Side-chain replacements in a minibinder against SulA

The starting design is a 77-residue minibinder that sits against a helical surface of SulA, a cell division inhibitor from Gammaproteobacteria. All structures and effects on binding described here are computed predictions, not laboratory measurements.

Target sequence: MSQVDQAAGLRRWAETQAPPRQAATTGSPSRVLVTLGLPRGAEADVTPVGEALMRWHEQGQRWVGDPATWRIVALSVNSPHFSTLASQQTRWALWVGDDPDGFRRGYAILKRMVQQGGPRRLLLVHPTLPSRAGLLDNLQQAAALFLGVQLLVIAPPKSRRACP

Starting binder sequence: SLKDYKDYSGILKDKNGKVYLYSRKKKEFVEVTKEEAKEVFEKGLDEGFDDFNEENLTPEELKEKKKYIEENKDLFQ

A model of the two together, with the target as the first chain:
């Protein structure tokens, strides 16, 4: 659909609250983002995800809010903790790298996720890709058609047509 | 199921939810079930092929896909 419809959906998605389960710590309110697909699974370096959120924030994606308020949790789709996190957490992401195998690996992760009752909607997070919006559209279409999974893909910023 | 999954490419879905694949041997689009298309797609991925991705289609296949959409505008609008 249009870029405007996606932005509205992203804001609602980002504002979804996890079910209440614990006393909140007073130090740092956070929005948890459970991220699948990072190299090394649960031991992954989550820095690239934080960098992507910061980049989107700087590009005017208002749904991100303050990037420092996100708590990024790396998870392997094969983790024995998957079902517990799926029942507790509402915001999920899939990381897809820029390597040649990224599409195939991303699809396989989503397929495994669905088999375990995971989320049916999640954010696609990736490094800066030069001009591969079509590649991401292909993964988005396959996930929806074959797996029933909605991937939220951030469109590149449009030129500022009001300021030409 | 479709036995020669390498024969198929260029997936289309019409407004009624019907799915089509391009058969390279027949040189035409054929209607398939979603499960058949899924099997073709996934077997191709296992062998390193993704011929549903337009970036991997030949110029001829891209032309045939666009032609089919144009000839069947009432199904794809």

The binder's first helix supplies most of the contacts. Its K34 lies against target L145, A37 and K38 against F146, F41 against F103, Y107, A142 and F146, and L45 against F103, R104 and Y107. Binder E42 pairs with target Y107 and K111. Outside the helix, binder I11 and F52 touch target F146, while D50 and N53 meet N138. Each candidate carries one replacement and is compared with the template, the best design up to that point.

The predicted effect of D51I on binding, judged against the starting template, is an improvement. Neither aspartate nor isoleucine at this loop position makes steady contact with the target. However, the neighbouring binder residue F52 gains packing against target N138 and A142, while binder D50 loses its hydrogen bond to N138. The branched, nonpolar side chain may act indirectly by repositioning the loop. D51I is carried forward.

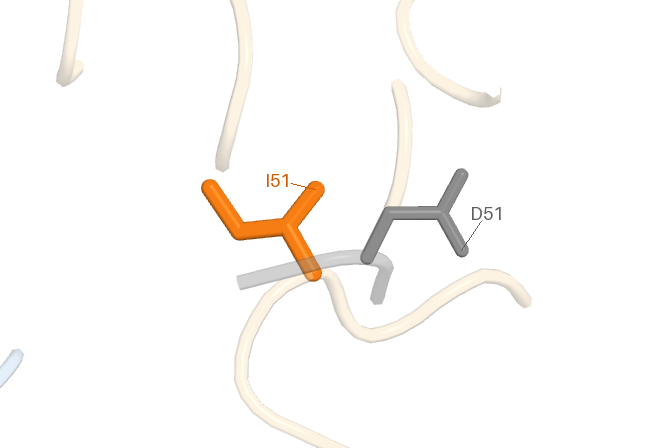
D51I, with the old side chain in gray and the new one in orange; target residues, blue in these close-ups, are too distant to appear here. Throughout, dashed lines are the polar contacts of just the one model drawn; the discussion ignores those that don't recur across predictions.

E42Q yields a binder that is predicted to grip the target far less firmly than the template does. The helix glutamate packs against target Y107 and K111, forming a hydrogen bond with the tyrosine and a salt bridge with the lysine. Glutamine is similar in size but uncharged, and it only grazes them, which suggests that the negative charge matters. Binder F52 gains contact with target F146, but the replacement is dropped.

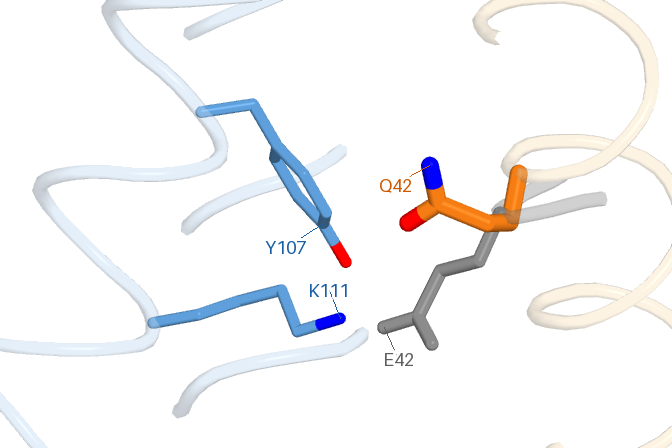
E42Q beside target Y107 and K111.

K34F, in the first helix, is probably a neutral change for predicted binding. Lysine rests on target L145, whereas phenylalanine rests on F146. Elsewhere, binder D50 recovers its hydrogen bond to target N138, and F146 gains binder F52 as a partner but loses I11. These exchanges may roughly cancel, and the template keeps its lysine.

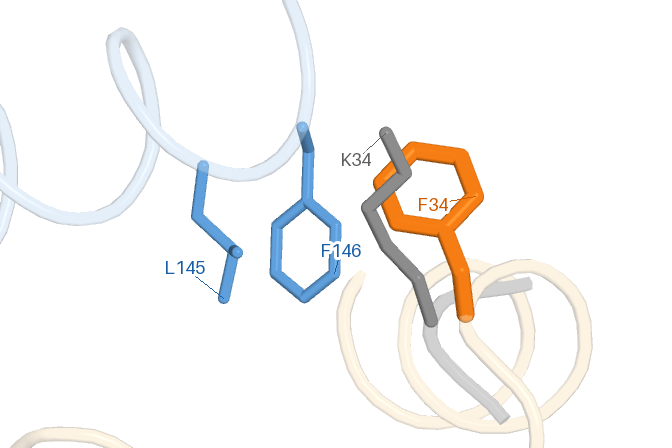
K34F with target L145 and F146.

Relative to the template, E42K greatly weakens the modelled association with the target. No reliable bound arrangement emerges, so the new contacts cannot be described. Placing a positive charge where glutamate paired with target K111 plausibly turns attraction into repulsion. Glutamate stays.

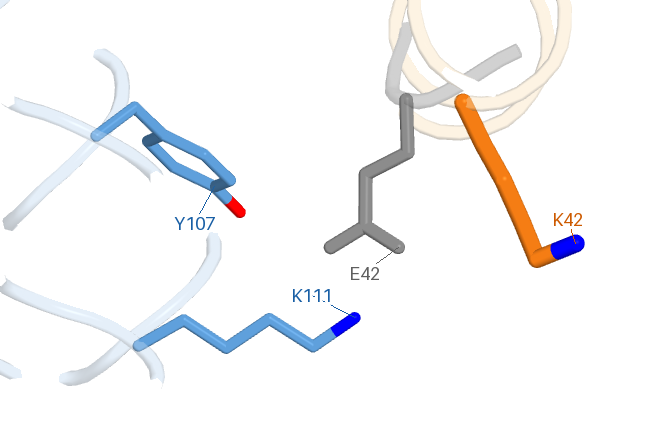
E42K shown with target Y107 and K111.

Predicted binding after L57M improves. This loop residue has no consistent contact with the target as either leucine or the more flexible methionine. Binder F52 picks up packing against target F146 as I11 loses it, but this small shift does not clearly explain the gain. L57M joins D51I in the template.

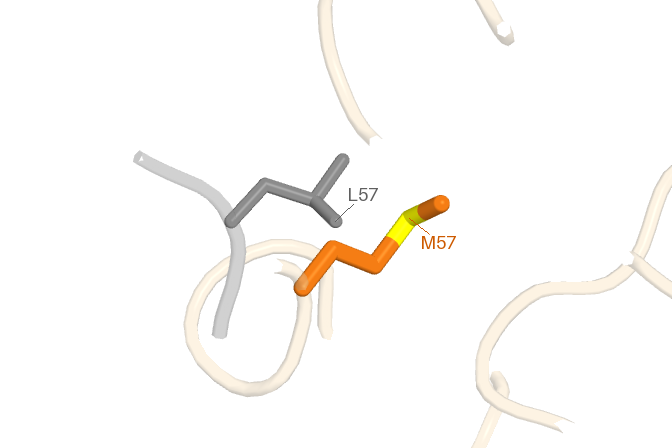
L57M, with no target residue near enough to be drawn.

Were the binder to take on E42W, the expected result would be a large loss of binding. The position of this candidate on the target is too uncertain to interpret. Tryptophan cannot reproduce the glutamate's salt bridge with target K111, and its bulky ring may also be hard to accommodate beside Y107. It is not adopted.

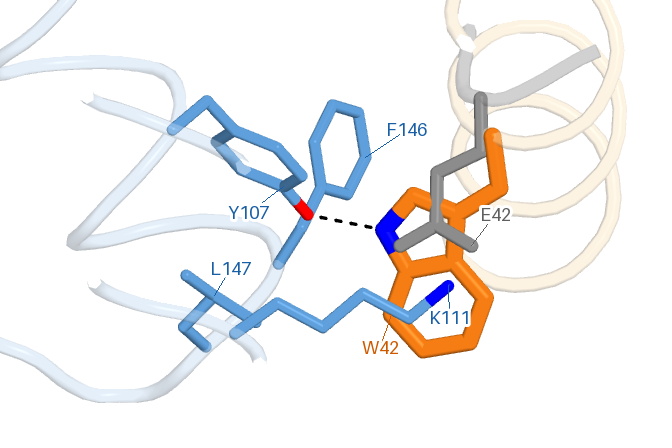
E42W among target Y107, K111, F146 and L147.

The computed effect of K13E on binding, judged against the template, is neutral. Both side chains at this position in the binder's first strand only brush target L145. Reversing the charge presumably matters little because neither residue has a charged partner on the target. The template is unchanged.

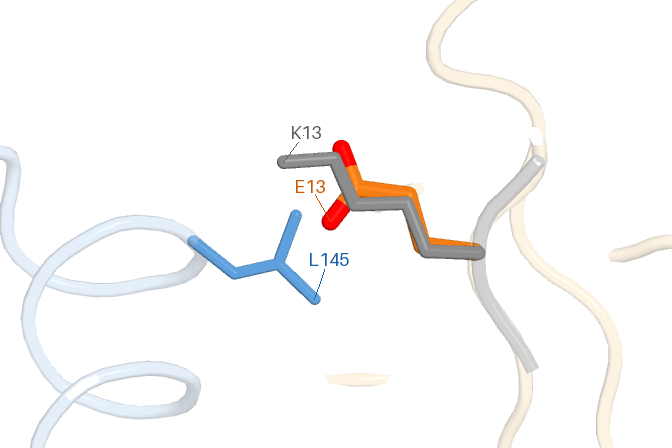
K13E near target L145.

L12I yields a binder expected to hold the target about as firmly as the template does. The replacement moves a branch point in a nonpolar side chain of the first strand, and neither isomer touches the target consistently. Leucine is retained.

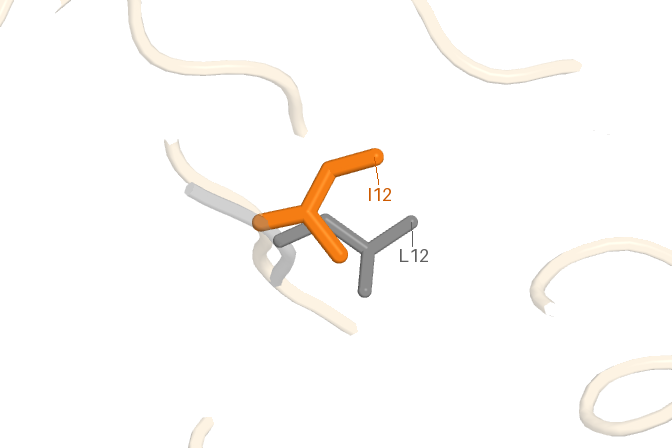
L12I, with no target residue within drawing range.

K34Y probably makes a worse binder, according to the prediction. Tyrosine packs on target L145 as lysine does, but binder V19, in the second strand, loses the contact it has with L145 in the template. Since phenylalanine was tolerated on an earlier template, an aromatic ring alone is an unlikely cause; the added hydroxyl or the ring's placement may disturb the packing. Lysine remains.

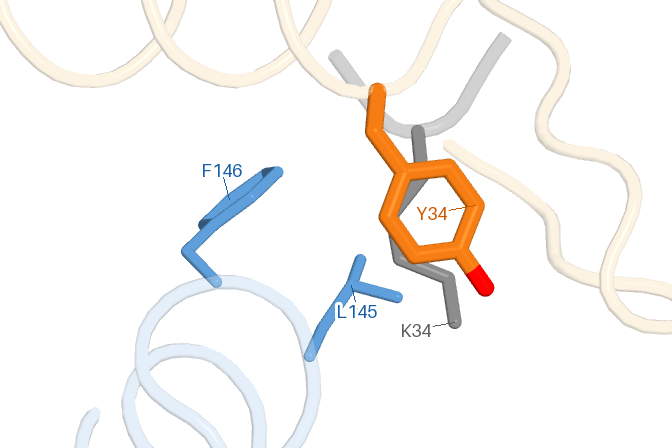
K34Y beside target L145 and F146.

Relative to the template, A37L sharply weakens the predicted association. Leucine, like alanine, lies against target F146, yet binder V19 loses contact with target L145 and binder E42 no longer packs on K111. The larger side chain may hold the helix away from the surface, loosening contacts on either side. The template keeps alanine.

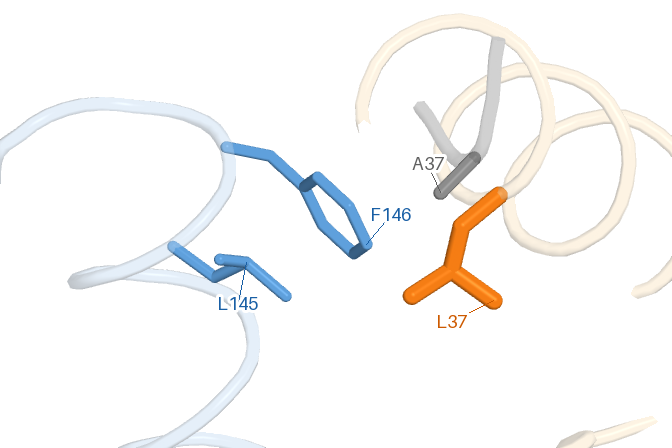
A37L with target L145 and F146.

Modelled binding after G44L improves. Neither residue makes lasting contact with the target, so the contacts offer no explanation. The position lies within the first helix, and because leucine favors helical structure much more than glycine does, it may steady the segment bearing binder F41, E42 and L45. G44L is added to the template.

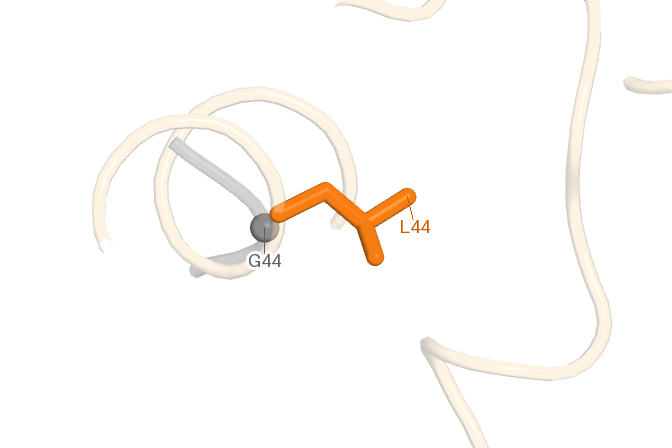
G44L, with no target residue close enough to show.

Were the binder to take on I11R, predicted binding would fall steeply. In the current template, this first-strand isoleucine again packs on target F146. With arginine the binder sits differently on the target, and the new side chain merely skims N138. A long, charged residue appears poorly suited to the nonpolar surroundings of F146, and isoleucine is kept.

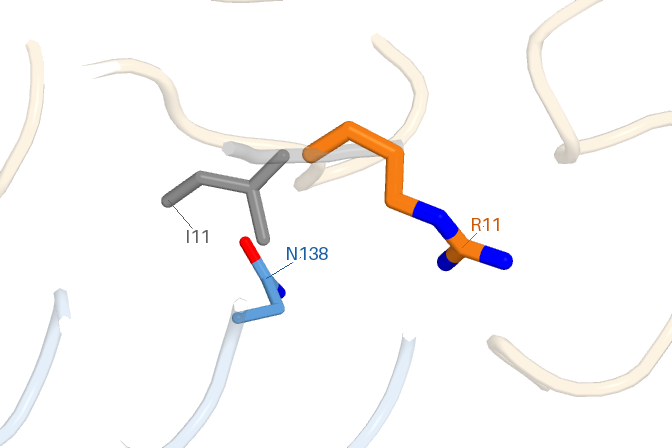
I11R with target N138, the old binder being superimposed on the new pose.

The expected effect of E42T on binding, judged against the template, is a reduction. Short, uncharged threonine hardly reaches target Y107 and K111, giving up the glutamate's hydrogen bond and salt bridge. Binder K38 gains a hydrogen bond to the backbone of target F146, while binder K34 loses the contact it has by now made with that residue. The new bond may help explain why the setback is milder than with glutamine, lysine or tryptophan. Threonine is not carried forward.

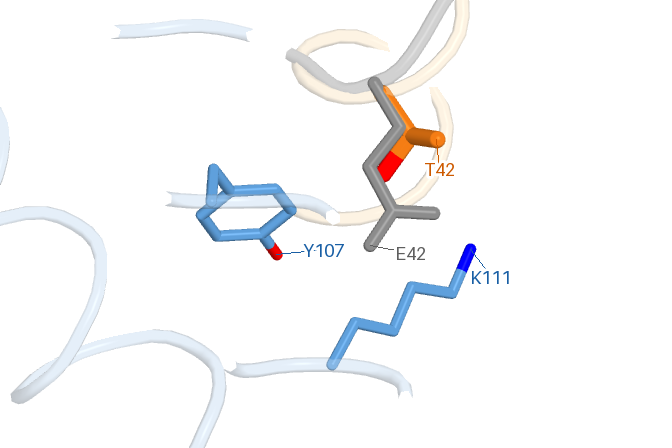
E42T facing target Y107 and K111.

A37Y yields a binder computed to grip the target much less firmly than the template does. Tyrosine touches target L145 as well as F146, which alanine already meets. Wider contact need not mean a better fit: taken with the leucine result, this suggests that there is room here only for a small side chain. Alanine stays.

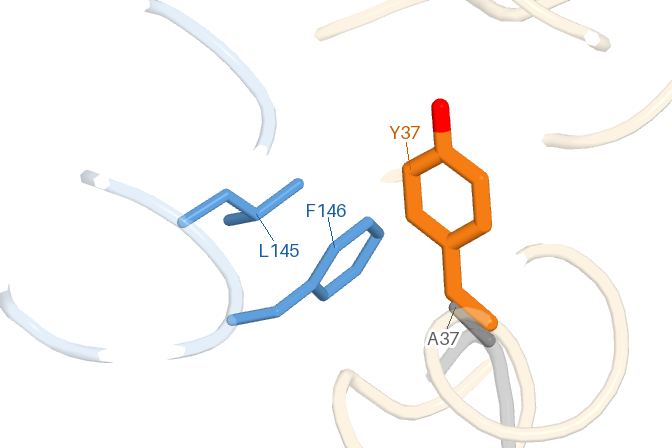
A37Y against target L145 and F146.

F41Q is likely a change for the worse in modelled binding. The phenylalanine projects from the first helix to span target F103, Y107, A142 and F146, whereas glutamine retains only F146. A polar amide seems a poor substitute for a flat hydrophobic ring in this largely aromatic patch. The replacement is set aside.

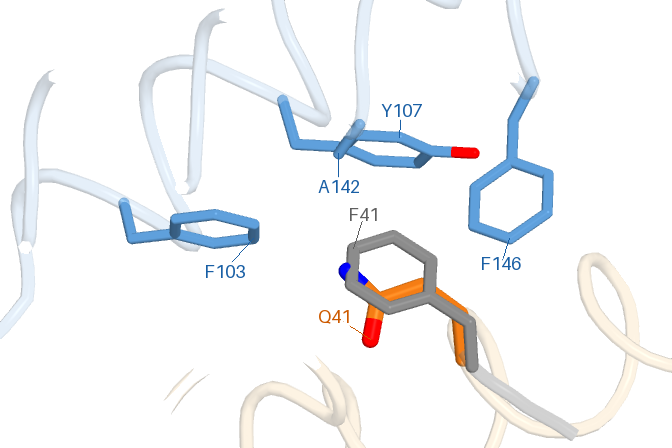
F41Q among target F103, Y107, A142 and F146.

The best design overall combines G44L, D51I and L57M. It is predicted to bind far better than the starting design, and its interface is modelled with confidence.

Final binder sequence: SLKDYKDYSGILKDKNGKVYLYSRKKKEFVEVTKEEAKEVFEKLLDEGFDIFNEENMTPEELKEKKKYIEENKDLFQ

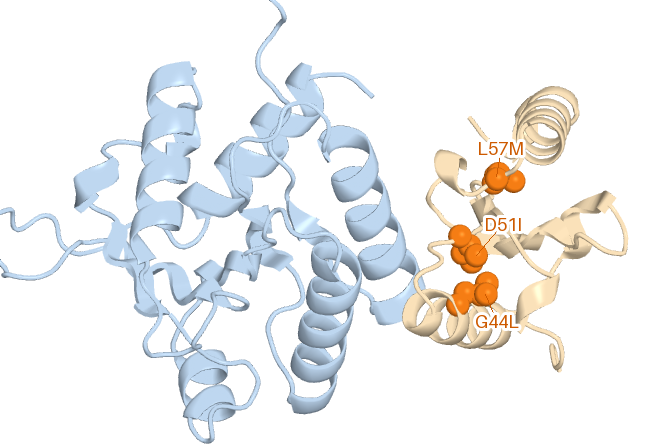
The whole final complex, with the target in pale blue, the binder in pale orange and the side chains that differ from the start as orange spheres.

The predictions favor a binder that covers the hydrophobic surface formed by target F103, Y107, A142, L145 and F146 and offers a negative charge to K111. On the binder's first helix, this means an aromatic ring at 41, a glutamate at 42 to engage target Y107 and K111, and a small alanine at 37 against F146. Nonpolar binder I11 also suits F146, and lysine or phenylalanine serves at 34. Binder V19, K38, L45, D50 and F52 extend the interface, with F52 reaching target N138, Q141, A142 and F146, although none of these binder positions is itself varied.

The predictions disfavor removing or reversing the charge at binder position 42, adding bulk at 37, and introducing glutamine at 41, arginine at 11 or tyrosine at 34. They are indifferent to the replacements tried at 12 and 13. They favor leucine at 44, isoleucine at 51 and methionine at 57, none of which steadily touches the target, suggesting that this interface benefits most from keeping its central contacts and adjusting the structure that supports them.